Fitting a minibinder to an RNA 2',3'-cyclic phosphodiesterase

This site on an RNA 2',3'-cyclic phosphodiesterase from a Verrucomicrobiota bacterium offers valines, isoleucines, prolines and glycines, interspersed with a few basic residues. A binder must cover the greasy patches without stranding polar groups, including those of the backbone, away from water. Every structure and binding effect described here is computed rather than measured.

Target sequence: MTKRLFVAIDLPESTRQLLASLDPHVRGVRWIDPAQMHLTLAFFDDVADDTELALREKLGAIKFGAFFLPVVGVGTFSAKGAPKIIWIGVGKAHPHLFQIYKRVQEAALAVGLEPELRPWHPHITIARCMPVAP

Starting binder, 78 residues: MRRRVLFEDDMGNRMERVEFDDGSQALDIYAVEDYFDERTRRRKRRRRHVRLIAERDRDGDSGIVRIEDDVIEEEDIR

Each variant is built on the current lead, initially the starting binder, and compared with it. Mutations always belong to the binder, and target residues are identified as such.

1. Does L6I+R14K+L27E raise, lower or preserve binding? It is predicted to lower it sharply, and no reliable complex emerges. In the lead, binder L6 and L27 rest against target P24, with L27 also reaching target V29, while binder R14 only grazes target V74. Putting a glutamate on that nonpolar patch is a plausible cost, though the three mutations cannot be separated.

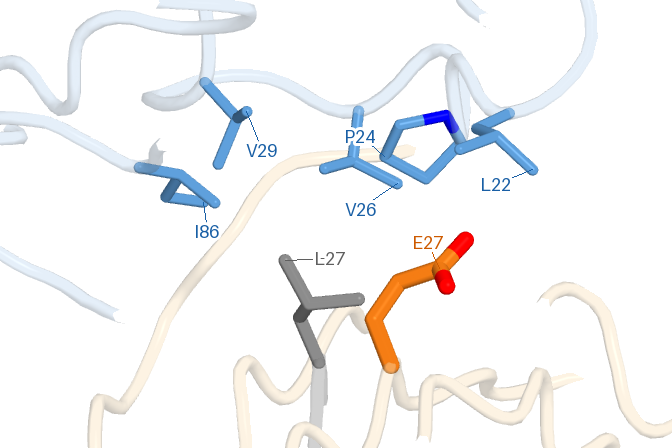
L27E near target P24, V26 and V29, with the old side chain gray, the new one orange and target residues blue. Throughout, dashed lines are the polar contacts of just the one model drawn; the text counts only contacts that most of the models share.

2. How does R17K+A26S+D61E affect the thermodynamic favourability of binding? It is essentially unaffected in the prediction, so the lead stays. Like the arginine, binder K17 lies against target P24 and V26 and hydrogen-bonds to the P24 backbone. Binder positions 26 and 61 have little or no contact with either side chain.

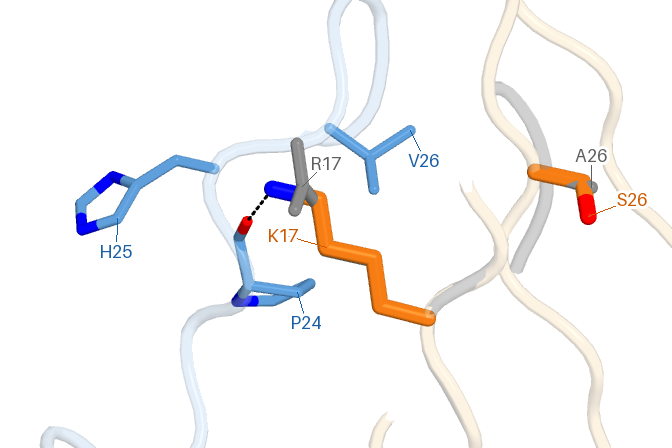
R17K and A26S beside target P24, H25 and V26.

3. Is A26M+I29N+I67F harmful or helpful? Very harmful, apparently: the prediction finds no dependable binding arrangement. Binder I29 had covered target V74 and I86, binder I67 had met target A82 and P83, and binder A26 was marginal. Asparagine may be too polar for the first patch, or phenylalanine too bulky for the second.

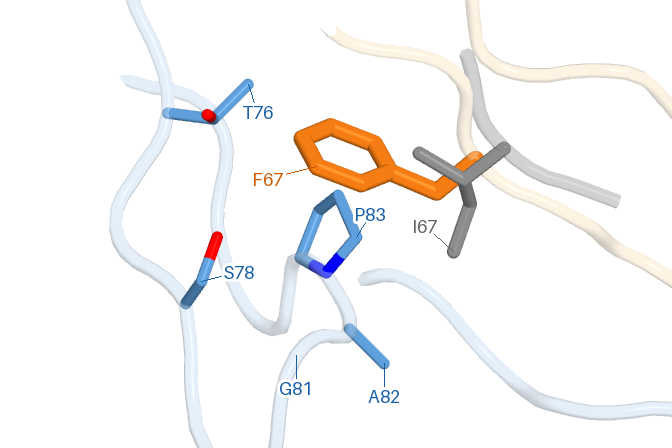
I67F near target A82 and P83, with the variant overlaid on the earlier pose.

4. Does E33I+E55V give better affinity than the current lead has? No, predicted affinity is far poorer, and the binder's placement becomes uncertain. Binder E33 had no lasting target contact and E55 merely brushed target R27, so the contacts do not explain the loss.

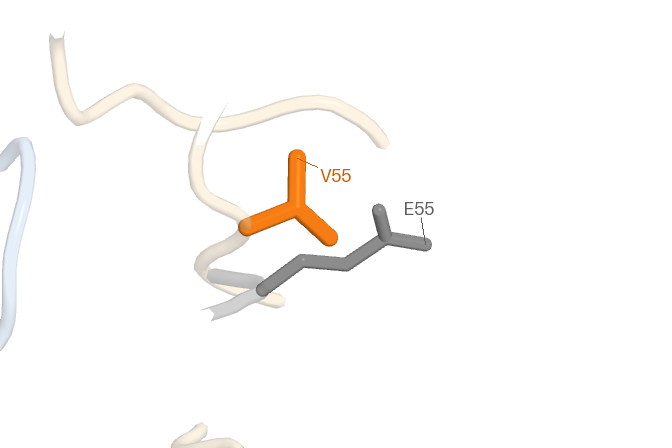
E55V, with no target residue near enough to draw.

5. What would you expect from F7Q+Y30K? Expect much weaker binding, with no convincing modelled complex. Binder F7 had nestled among target L22, V71, G73, V74 and I88, whereas binder Y30 hardly reached target V74. Trading a well-surrounded hydrophobic ring for a polar amide is the likelier cause.

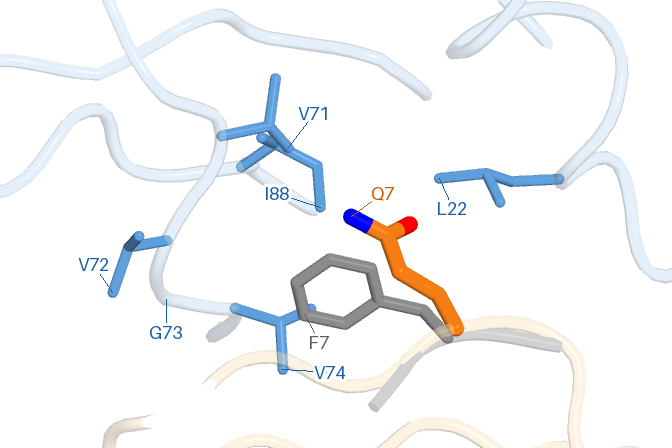
F7Q among target L22, V71, G73, V74 and I88, with the variant overlaid on the earlier pose.

6. Does M15N+L27I+G63A raise, lower or preserve binding? It lowers predicted binding greatly, leaving no trustworthy pose. Binder M15 had skimmed target L22, W31, V74 and I86, binder L27 had sat on target P24 and V29, and binder G63 lay near target G28 and M130. Added polarity, altered branching or the extra methyl group could each be responsible.

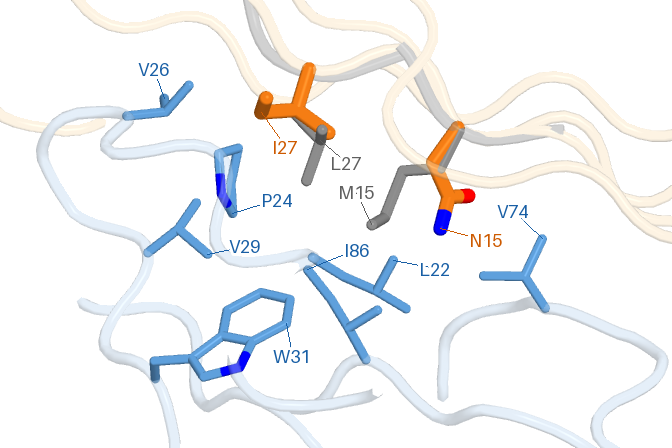
M15N and L27I near target P24, V29, W31 and V74, with the variant overlaid on the earlier pose.

7. What happens to the favourability of binding with F7V+V65Q? Computed favourability goes down steeply. Binder V7 still touches target L22 and I88 but gives up V71, G73 and V74, while binder Q65 keeps the contact with target V132. This suggests that position 7 needs size as well as hydrophobicity.

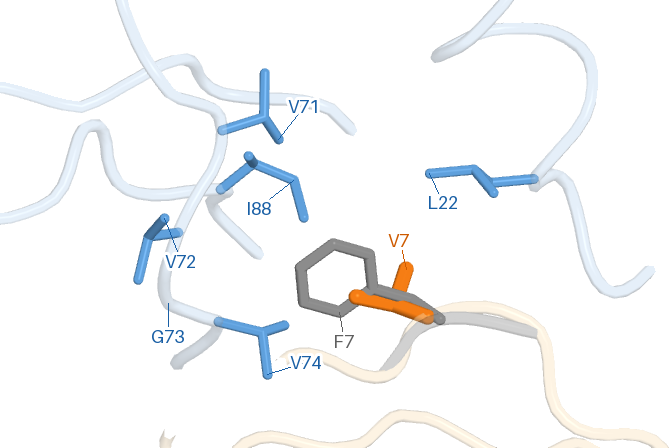
F7V among target L22, V71, G73, V74 and I88.

8. Is R66Y harmful or helpful? Harmful, according to the prediction. Neither arginine nor tyrosine at this binder position holds a steady contact with the target, so the contacts leave the reason open.

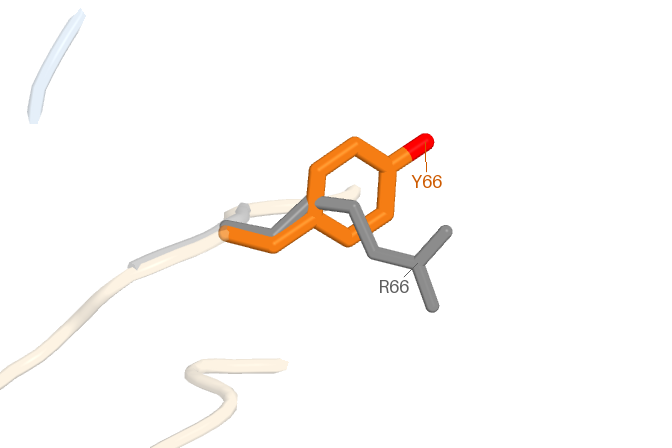
R66Y, with no target residue within drawing range.

9. Does R17Y+R41G improve on the lead's affinity? Yes, predicted affinity is better, and this variant becomes the current lead. Binder Y17 gives up the hydrogen bond to the backbone of target P24 but still covers target P24 and V26, surfaces that should suit a flat ring. Binder M15 settles against target L22 and W31, although binder F7, L27 and V65 each shed a contact. Binder position 41 stays clear of the target, but its contribution cannot be excluded.

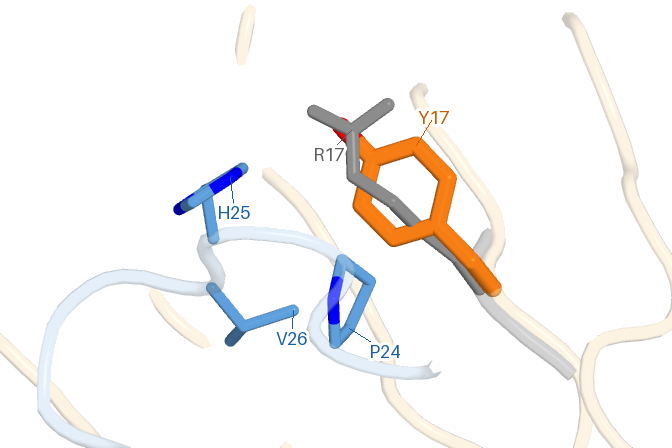
R17Y beside target P24, H25 and V26.

10. What would you expect if Q25Y+D34E+R45Q were applied? Expect far weaker binding, the model says. Binder Q25 had hydrogen-bonded to the backbone of both target H25 and R27, and tyrosine keeps only the second bond. Binder G23 also loses its backbone bond to target R27, though binder D61 gains a salt bridge there. Since binder positions 34 and 45 have no steady contact, the disrupted hydrogen bonds are the main suspect.

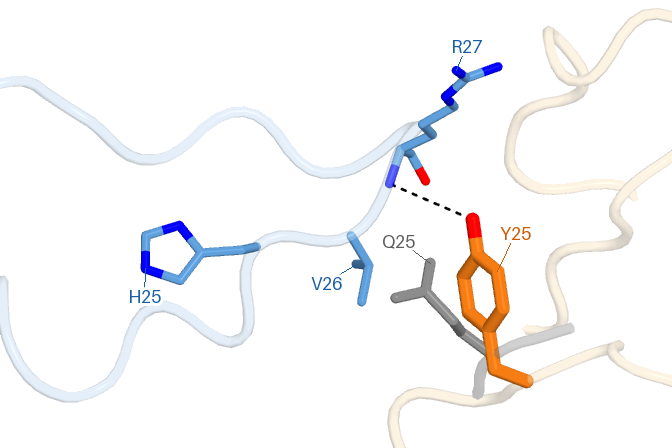
Q25Y alongside target H25, V26 and R27.

11. Does L52G raise, lower or preserve binding? It lowers predicted binding drastically, and no well-defined complex remains. Binder L52 had leaned on target P83. Glycine removes that hydrophobic side chain and may also loosen the binder's fourth strand.

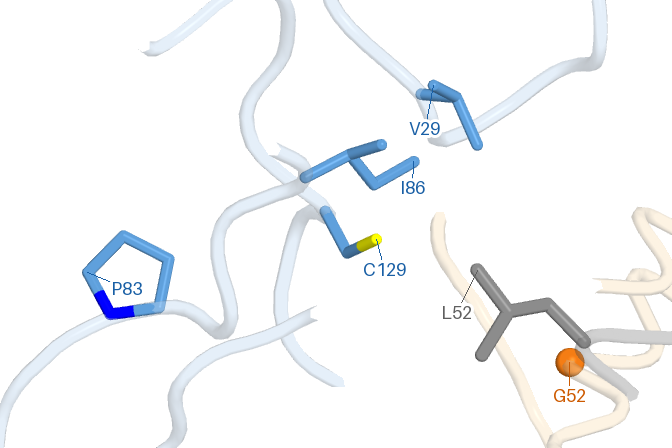
L52G near target V29, P83, I86 and C129.

12. How is the favourability of binding affected by E55R? It goes up in the prediction, and the mutation joins the current lead. Both side chains only graze target R27, and simple charge pairing would favor the glutamate, so the contacts do not account for the gain.

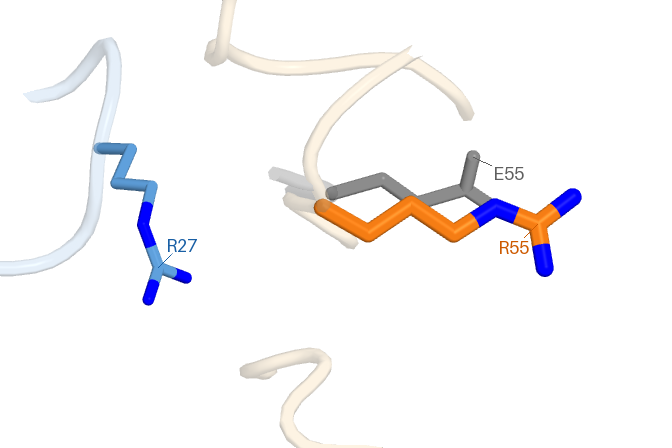
E55R near target R27.

13. Is I29L+Y30L+R55Y harmful or helpful? Harmful to predicted binding. Binder L29 retains target V74 and G75 but loses I86, and binder F7 slips off target G73 and V74 while regaining L22. Binder position 30 remains peripheral, and Y55 has no steady contact. Isoleucine's branching may fit better here, but the removal of binder R55 could matter too.

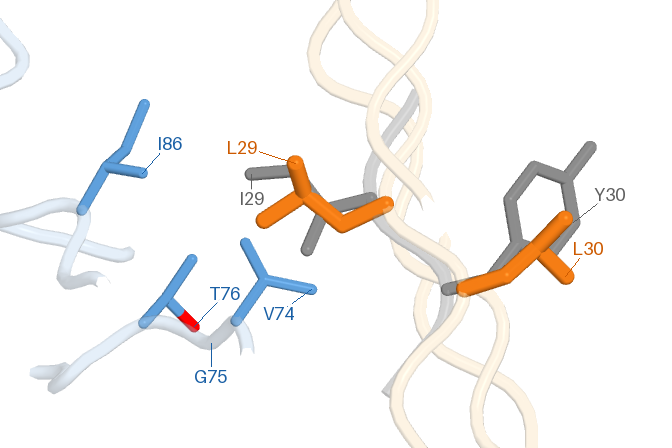
I29L and Y30L near target V74, G75, T76 and I86.

14. Does I64V+V65W give better affinity than the current lead has? No, computed affinity is poorer. Binder I64 had pressed against target G28, V29 and C129 and formed a backbone hydrogen bond with target A133, while binder V65 lightly touched target V132 and A133. Neither replacement keeps a steady contact, suggesting that this edge of the binder has shifted.

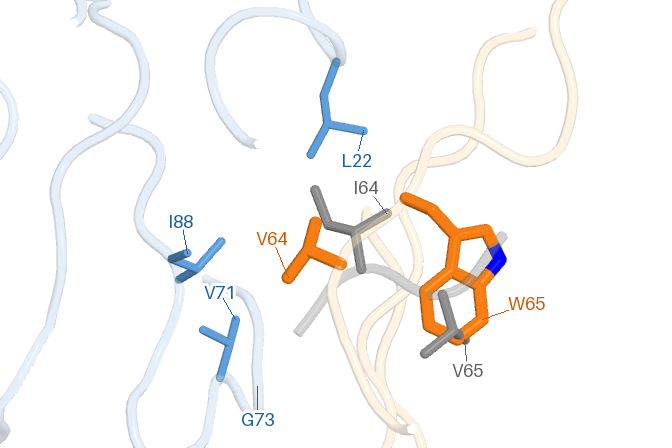
I64V and V65W, with the old binder overlaid on the new pose and target L22, V71, G73 and I88 drawn.

15. What would you expect from S62Y+I64V+R66Q? Expect stronger binding, probably: the prediction improves, and all three mutations enter the current lead. Binder Y62 lies against target R27, which serine hardly reached. Binder V64 meets target G28, P83 and C129 and makes a backbone hydrogen bond with target M130. Binder Q66 newly hydrogen-bonds to target S78 and touches target P83. No single mutation can be credited, but valine is evidently acceptable at position 64, which casts suspicion on the tryptophan in variant 14.

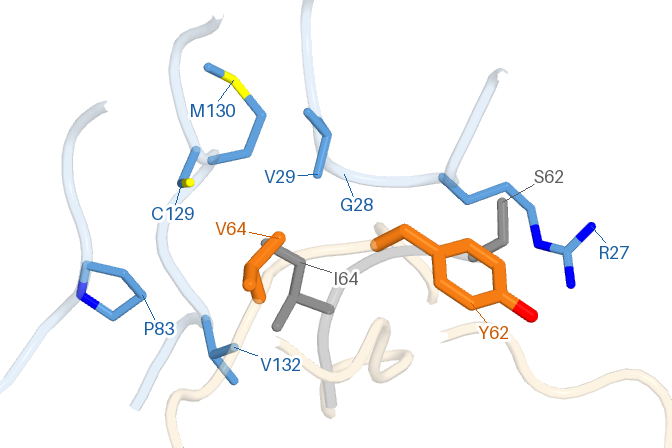
I64V and S62Y near target R27, G28, P83, C129 and M130.

16. Does L6A+I29L+A54R raise, lower or preserve binding? It is predicted to lower it substantially. Binder A6 no longer reaches target P24, binder L29 trades target V74 for G75, and binder R54 only brushes target R27, a like charge. Binder Q25 also loses its bond to the backbone of target H25. Several small losses may be adding up.

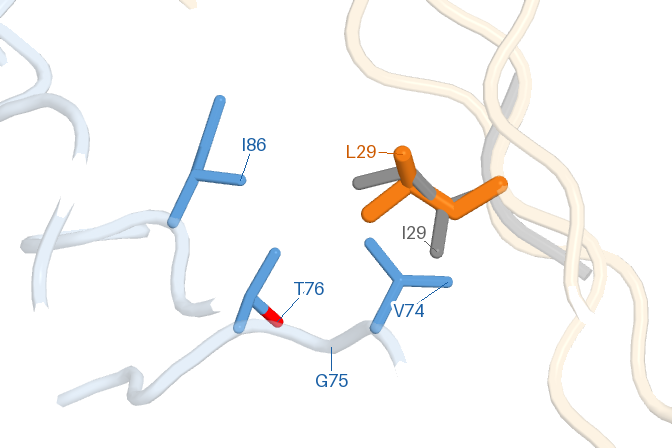
I29L beside target V74, G75, T76 and I86.

17. How does F7Y affect the favourability of binding? Modelled favourability goes down. Binder Y7 loses all of phenylalanine's partners, target L22, V71, G73, V74 and I88, and touches target P83 instead. The pocket probably accommodates the added hydroxyl poorly, in keeping with the outcome for polar glutamine.

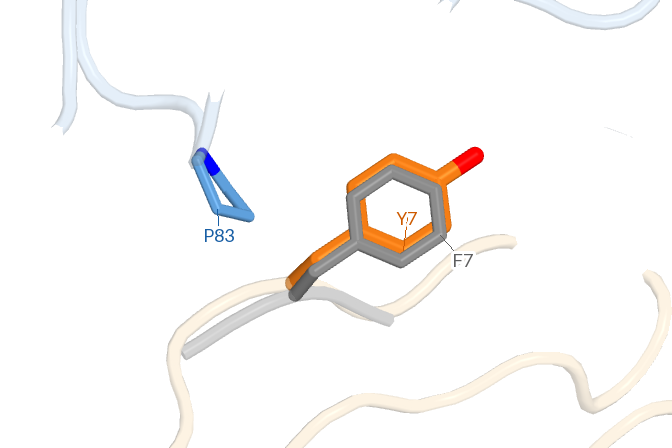
F7Y near target P83, with the old binder overlaid on the new pose.

18. Is N13R+L27F harmful or helpful? Harmful, apparently, in the prediction. Binder F27 spreads over target P24, V26, V29, W31 and I86, where leucine now rests only on V26, and binder R13 keeps the contact with target G73. However, binder F7 shifts from target V71 to V72, and binder M11 loses target V72. The larger side chains may be nudging their neighbours out of place.

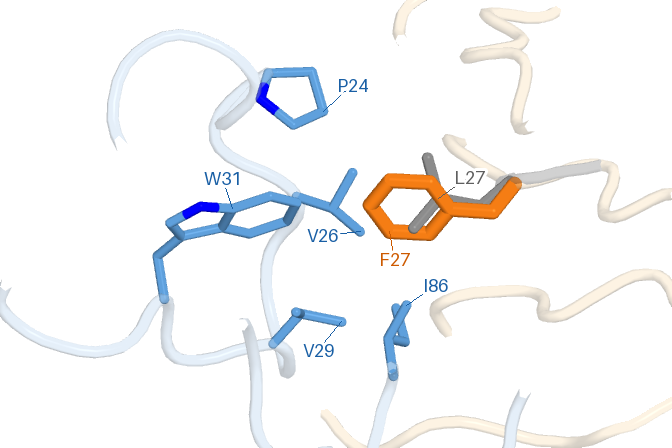
L27F among target P24, V26, V29, W31 and I86.

19. Does R14T+G63D improve on the lead's affinity? No, predicted affinity is poorer. Binder position 14 still only skims target V74. Binder D63 now touches target P131, but binder D57 loses its contact and hydrogen bond with target A133, and binder L52 loses target T76. Alanine at position 63 also appeared in a weaker variant, so there may be little room for a side chain.

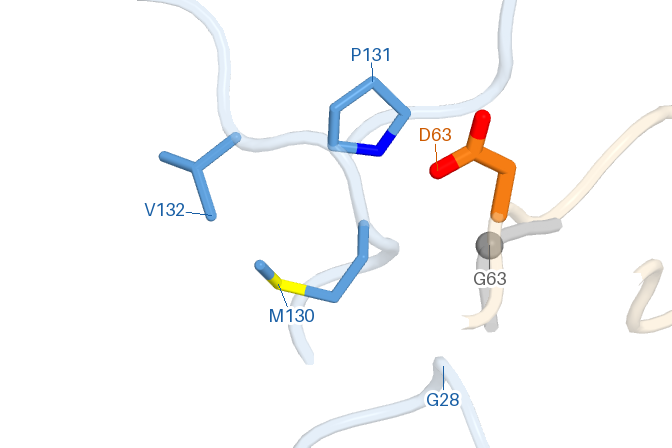
G63D near target G28, M130, P131 and V132.

The best design is variant 15, which carries R17Y+R41G+E55R+S62Y+I64V+R66Q. It is predicted to bind far better than the starting binder, with a confidently modelled interface.

Final sequence: MRRRVLFEDDMGNRMEYVEFDDGSQALDIYAVEDYFDERTGRRKRRRRHVRLIARRDRDGDYGVVQIEDDVIEEEDIR

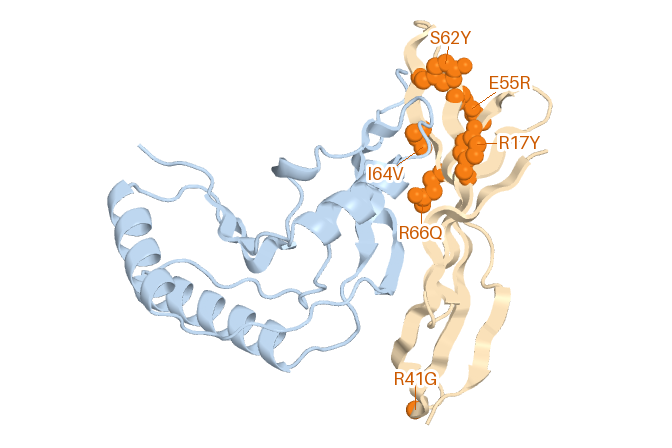
The final complex, with the target pale blue, the binder pale orange and side chains that differ from the start as orange spheres.

For this target, the predictions favor a hydrophobic centre bordered by hydrogen bonds to the target's backbone. The clearest preferences, each tested alone, are phenylalanine over tyrosine at binder position 7, in the pocket of target L22, V71, G73, V74 and I88, and leucine over glycine at position 52, against target P83. Combined mutations more tentatively support keeping binder L6, L27 and I29 on the nonpolar surface around target P24, V26 and V74, with Q25 bonding to the backbone of target H25 and R27.

Around that centre, the predictions favor binder Y17 over target P24 and V26, Y62 against target R27, V64 beside target C129 and M130, and Q66 reaching target S78, all adopted in combinations. Binder R55 helps for reasons the contacts do not reveal. They argue against polar or small residues in the hydrophobic centre, tyrosine at position 66 and, less certainly, added bulk at positions 27, 63 and 65.